Biochemist: A lysine sits beside an arginine in a loop at this site on a DUF2087 domain-containing protein from Streptomyces. What suits such a surface?

The target is: MSQNTDQPSAAARTHEPSDRTPRGVGDLFSGGRLVAIPRKAARREQLLAHLTETLFAPDREYSEPEVNDALRTVHEDCSALRRYLITSGHLTRTRDGSSYRRATTTR

The starting antibody Fv, numbered sequentially along each chain, is: VH: QVQLVQSGAEVKKPGASVKVSCKASGYTFTDAAIHWVRQAPGQGLEWMGWILTGDGFTNYAQKVQGRVTMTADTSTSTAYMDLRSLRSDDTAVYYCARDDDDDNEVVWGQGTTVTVSS VL: DIVMTQTPLSLSVTPGQPASISCKSSQSLLDSNDDIDVYWYLQKPGQPPQLLIYEASNRASGVPDRFSGSGSGTDFTLKISRVEAEDVGIYYCMQILVLPLTFGQGTKVEIK

The two are predicted to dock like this:
């Protein structure tokens, strides 16, 4: 699972200019875990799209604990990520919060 | 030192397309997003979308979804906004802007006037 | 979409007097880093917008001390302690928390 030899380690990469690969969300992760939630909307939206695709199946419903468990595999602050996924429109939920699902139209 | 220089003014007929360029200098082009914002005459600012220039990730405002394509050419450090099926209400000044994650300095291009008239 | 509502939409100010512009968001703009994702811009006549304030209260580089921003949650204020002739233009608040990014309607500031 984790790749200690993985080039995209955030700490090592920010100090090594020789391997500048300007691609994807990989630079946001170290050891399979998100280093920090990006504060800028563009990079954060890229992350949220990635998490939606990798953690949640289309056409499936999830309880809030199930959403939190999935998000906790990548970051301790699962509540922040969950809120972002809802406010960005990647996930939708019922008014009472009992059920979550992937939105069919990404926004 | 950071500079965004946009292409010149355009006059178009309804139904045509326009492609505005935004050439960046003074920073590593692939490290930041380029936003596109427009302003109709006498009106406020309207965000149109962005591109992460390093990998081509884009998001578009719903109002222009389906009519706009934002691209980047990393070999020339140039971003493009292509707006198709032009209507008279697309008449506006179009701006590109760079928003750097670690620099709370937002740099705007000079603007490109697009006029859509019959 | 997050709606940003500015008041007033127009100000006519005697030089040297203070000005205050309010911006209200339809939902909280506090991000996960406890930063408030509101920017303030000034657009002088014939120019692109210029960043004045980032994260609700921090002055951008080169912005004079007479400009200050404050606020939390959904209520934000831009203050100009002493309006000068060069401050004429349209002021916009902007949220940068979630897509689509949205601006207030603008507040035109004039010297009377």

Structural biologist: Every structure and binding change here is predicted by a model, not measured.

Biochemist: Is tyrosine in place of light-chain Asp37 a gain or a loss?

Structural biologist: A predicted loss. The aspartate grazes target Arg44, while the tyrosine variant has no reliable pose. A small acid may suit that basic neighbour better.

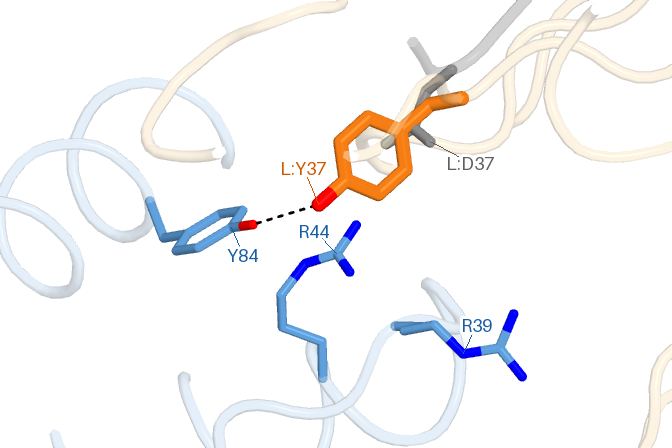
Tyrosine (orange) in place of light-chain Asp37 (gray), with target Arg39, Arg44 and Tyr84 (blue). In every panel, a dashed line is a polar contact in that particular model; a bond that most other predictions lack is treated as absent in the text.

Biochemist: Does valine in place of light-chain Leu97 improve the fit?

Structural biologist: No, modelled binding worsens. Leu97 makes a backbone hydrogen bond to target Arg44, and with valine the binder cannot be placed with confidence.

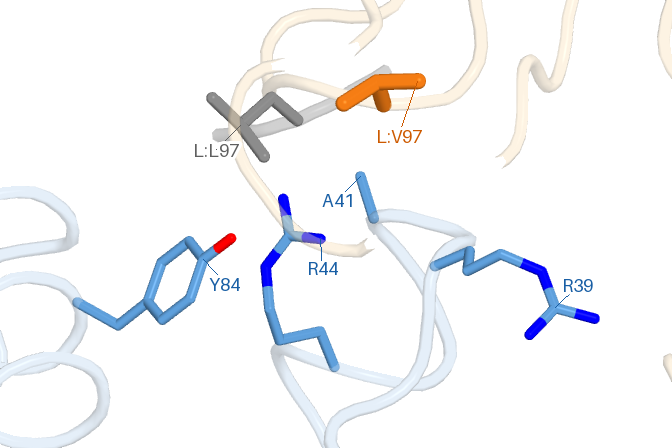
Valine in place of light-chain Leu97, with target Ala41, Arg44 and Tyr84.

Biochemist: Does threonine in place of light-chain Leu97 strengthen or weaken binding?

Structural biologist: It is predicted to weaken it. The pose is again uncertain, and with it the bond to target Arg44. Both replacements are shorter than leucine and branch next to the backbone, which this loop may tolerate poorly.

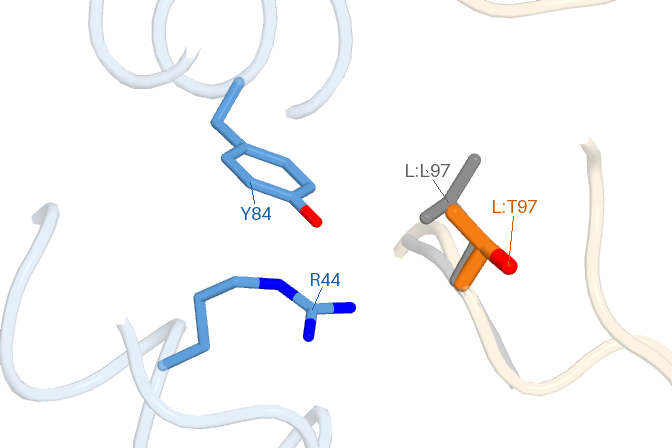
Threonine in place of light-chain Leu97, overlaid on the earlier pose, with target Arg44 and Tyr84.

Biochemist: What is the impact of tyrosine in place of light-chain Ser32?

Structural biologist: Predicted binding strength increases greatly, making this the running best. Serine touches only target Tyr84. Tyrosine keeps that packing and backbone hydrogen bond and adds target Ala80, Arg83 and Thr87, so covering this helix probably helps. The pose shifts, giving light-chain Asp31 and Asn33 new hydrogen bonds while light-chain Leu97 and Val98 lose contacts.

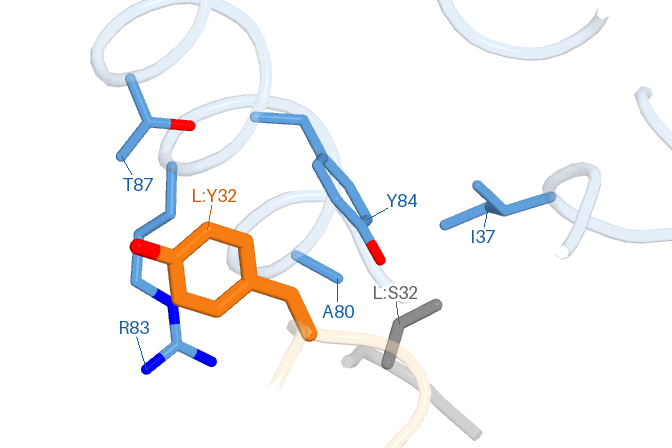
Tyrosine in place of light-chain Ser32, with target Ala80, Arg83, Tyr84 and Thr87.

Biochemist: How would you categorise tyrosine in place of light-chain Asn33?

Structural biologist: Affinity-reducing, by prediction. Asparagine hydrogen-bonds to the target backbone at Ile37 and Pro38. Tyrosine reaches target Arg39 but drops the Pro38 bond, and light-chain Asp31 lets go of target Tyr84. The added contacts apparently fail to compensate.

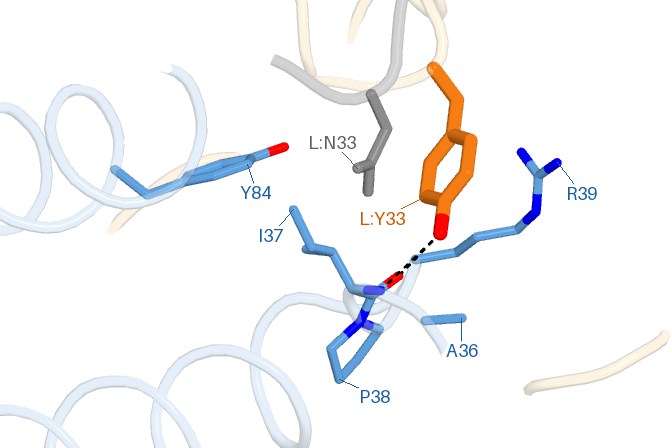
Tyrosine in place of light-chain Asn33, with target Ile37, Pro38 and Arg39.

Biochemist: Is glutamate in place of heavy-chain Asp99 a gain or a loss?

Structural biologist: A computed gain, and it is carried forward. A salt bridge with target Lys40 becomes a packing contact, and heavy-chain Asp55 now meets target Gly24. Those changes do not clearly explain the improvement.

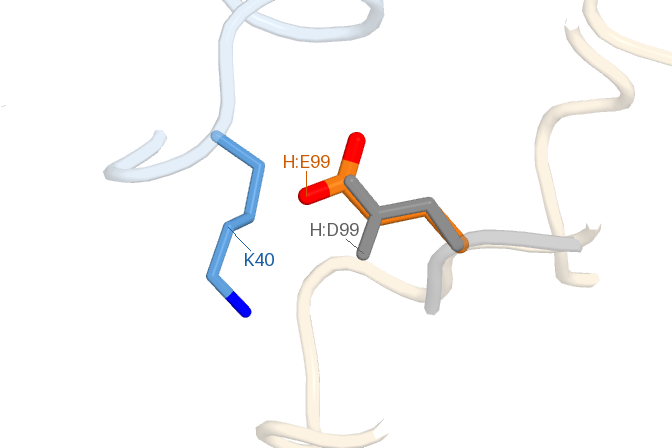
Glutamate in place of heavy-chain Asp99, with the old binder overlaid on the new pose beside target Lys40.

Biochemist: Does asparagine in place of heavy-chain Asp55 improve complementarity?

Structural biologist: No, predicted binding worsens sharply. Aspartate rests against target Gly24 and hydrogen-bonds to Gln46, whereas asparagine only brushes them and Arg20. The two side chains are similar in size, so the negative charge probably matters near the target's arginines.

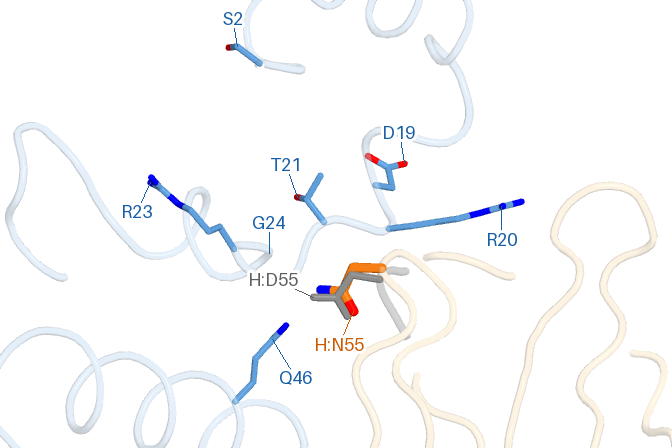
Asparagine in place of heavy-chain Asp55, with target Arg20, Arg23, Gly24 and Gln46.

Biochemist: Does leucine in place of heavy-chain Ala33 strengthen or weaken binding?

Structural biologist: It is predicted to weaken it severely. Alanine just reaches target Ala42, and leucine leaves no trustworthy pose. There may be no room for a larger side chain.

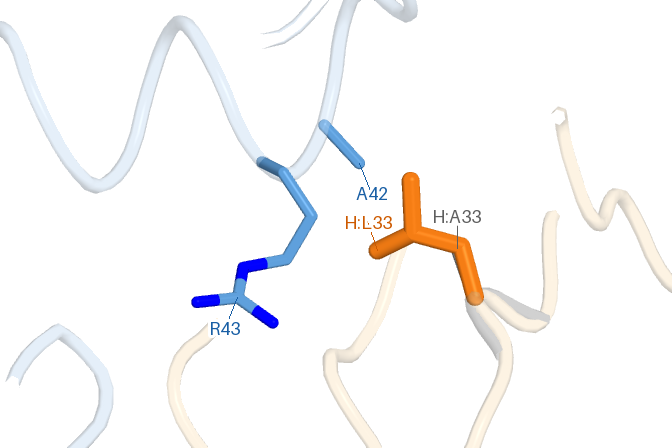
Leucine in place of heavy-chain Ala33, overlaid on the earlier pose, with target Ala42 and Arg43.

Biochemist: What does phenylalanine in place of heavy-chain Trp50 do?

Structural biologist: Computed binding strength increases, and this becomes the running best. The smaller ring gives up target Ala41 but stays against Ala42 and Glu45. Heavy-chain Glu99 gains packing on target Ala42 and a hydrogen bond to its backbone, while light-chain Ile96 takes over from heavy-chain Asp101 in packing against target Lys40. Less bulk may let these neighbours settle.

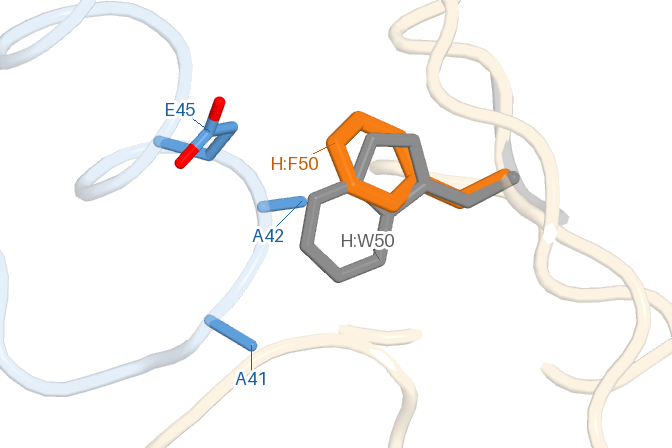
Phenylalanine in place of heavy-chain Trp50, with target Ala41, Ala42 and Glu45.

Biochemist: How would you class glutamate in place of light-chain Ile96?

Structural biologist: Affinity-neutral in the model, so isoleucine stays. Both contact target Lys40 and Arg44, and glutamate adds a hydrogen bond to the Ala41 backbone. The pose shifts, forming bonds to target Arg39 but separating heavy-chain Glu99 from target Ala42. The gains and losses seem to cancel.

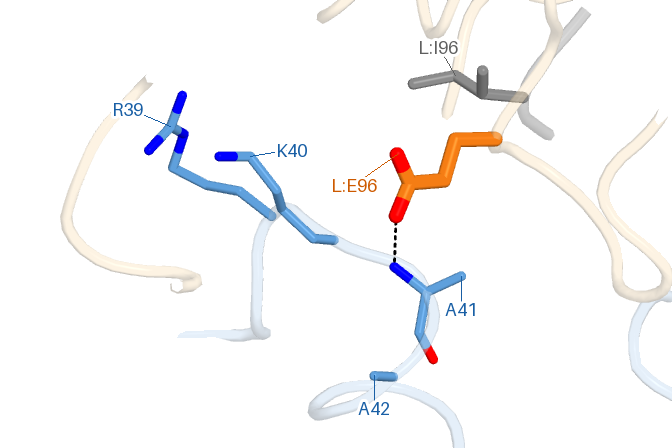
Glutamate in place of light-chain Ile96, with target Arg39, Lys40, Ala41 and Ala42.

Biochemist: Is isoleucine in place of heavy-chain Asp101 a gain or a loss?

Structural biologist: A predicted loss. Aspartate lies against target Pro38, Arg39 and Arg43 and hydrogen-bonds to the backbone of Arg39 and Lys40. Isoleucine keeps only Arg43, in a shifted pose. Its side chain cannot form hydrogen bonds, which likely accounts for the cost.

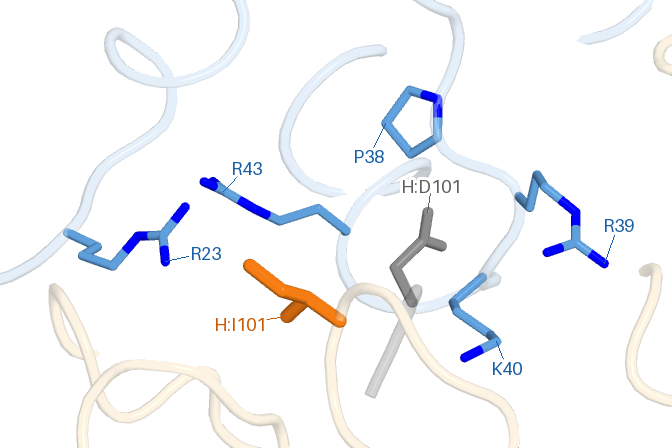
Isoleucine in place of heavy-chain Asp101, with target Pro38, Arg39, Lys40 and Arg43.

Biochemist: Does lysine in place of heavy-chain Leu52 improve the interface?

Structural biologist: No, modelled binding is much worse. Leucine nestles against target Ala42, Arg43 and Gln46. Lysine retains Ala42 and Gln46 but brings a positive charge close to Arg43, suggesting repulsion. Heavy-chain Asp101 gains a salt bridge to that arginine but loses its bonds to the target backbone.

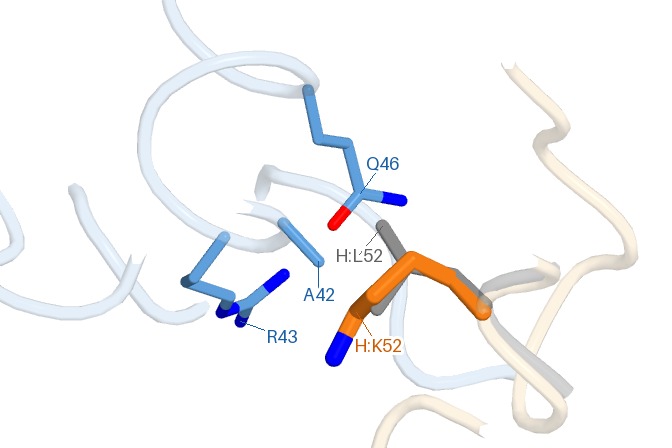
Lysine in place of heavy-chain Leu52, with the old binder overlaid on the new pose beside target Ala42, Arg43 and Gln46.

Biochemist: Does serine in place of heavy-chain Asp31 strengthen or weaken binding?

Structural biologist: Neither; predicted binding stays about the same, and aspartate remains. A glancing contact with target Arg43 gives way to packing against Arg23, so this position seems to contribute little either way.

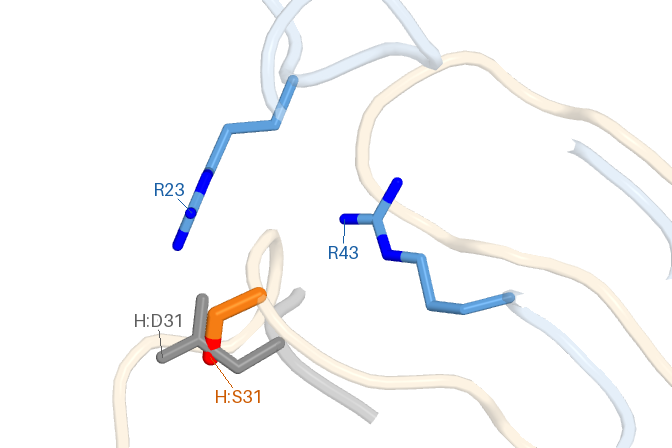
Serine in place of heavy-chain Asp31, with target Arg23 and Arg43.

Biochemist: What is the effect of arginine in place of heavy-chain Leu52?

Structural biologist: Expected binding strength decreases. Arginine preserves leucine's packing partners and adds a hydrogen bond to target Gln46, but sits near target Arg23 and Arg43. The pose shifts, and heavy-chain Asp101 forms salt bridges with both while losing its bond to the target's Arg39 backbone. As with lysine, like charges are the probable trouble.

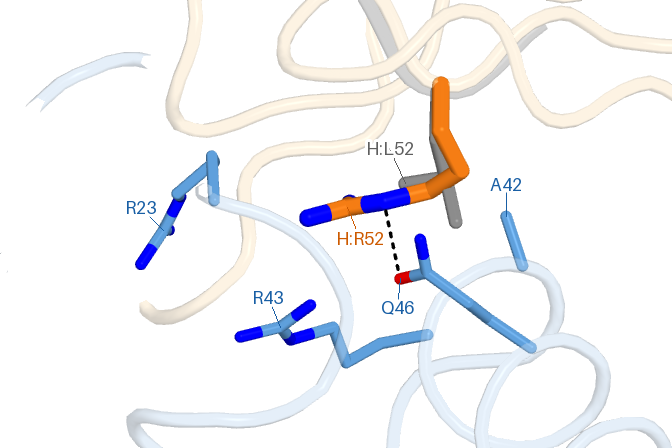
Arginine in place of heavy-chain Leu52, with target Arg23, Ala42, Arg43 and Gln46.

Biochemist: Where does aspartate in place of heavy-chain Asn104 fall?

Structural biologist: It is predicted to be affinity-neutral, so the running best stands. A hydrogen bond to target Lys40 becomes salt bridges with Arg39 and Lys40. The cost of stripping water from the charges may offset their attraction.

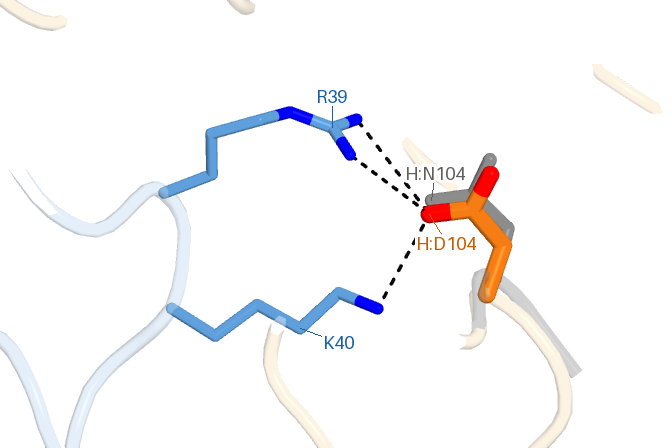
Aspartate in place of heavy-chain Asn104, with target Arg39 and Lys40.

Biochemist: Which variant ranks best overall?

Structural biologist: The one combining light-chain Tyr32 with heavy-chain Glu99 and Phe50. Its predicted binding is far better than the starting design's, and its interface is modelled with confidence.

Its sequence is: VH: QVQLVQSGAEVKKPGASVKVSCKASGYTFTDAAIHWVRQAPGQGLEWMGFILTGDGFTNYAQKVQGRVTMTADTSTSTAYMDLRSLRSDDTAVYYCAREDDDDNEVVWGQGTTVTVSS VL: DIVMTQTPLSLSVTPGQPASISCKSSQSLLDYNDDIDVYWYLQKPGQPPQLLIYEASNRASGVPDRFSGSGSGTDFTLKISRVEAEDVGIYYCMQILVLPLTFGQGTKVEIK

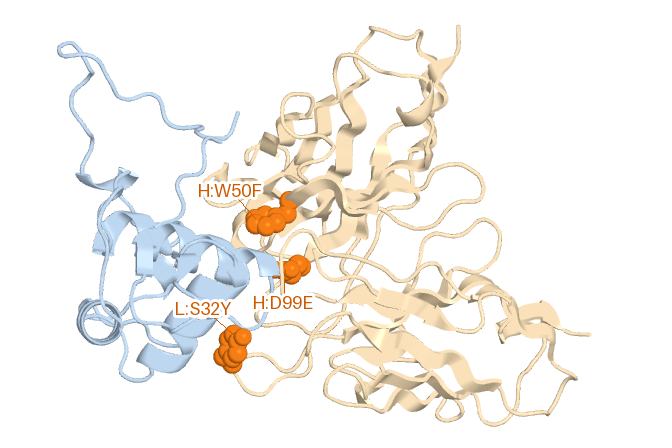
The final complex, with the target pale blue, the binder pale orange and the side chains that differ from the start as orange spheres.

Biochemist: So what does this target want from a binder?

Structural biologist: On the light chain, the predictions favor tyrosine at 32 against the target's Tyr84 helix, asparagine at 33 to bond with the target backbone, aspartate at 37 facing target Arg44, and leucine at 97.

On the heavy chain, they favor glutamate at 99 and aspartate at 101 along the target's Lys40 loop, and aspartate at 55 beside target Gln46. Phenylalanine at 50 and leucine at 52 supply nonpolar packing around target Ala42.

They argue against positive charge at heavy-chain 52, removing the acids at heavy-chain 55 or 101, added bulk at heavy-chain 33 or light-chain 33 and 37, and short branched residues at light-chain 97. Even on this basic surface, an extra acid or salt bridge does not necessarily improve predicted binding.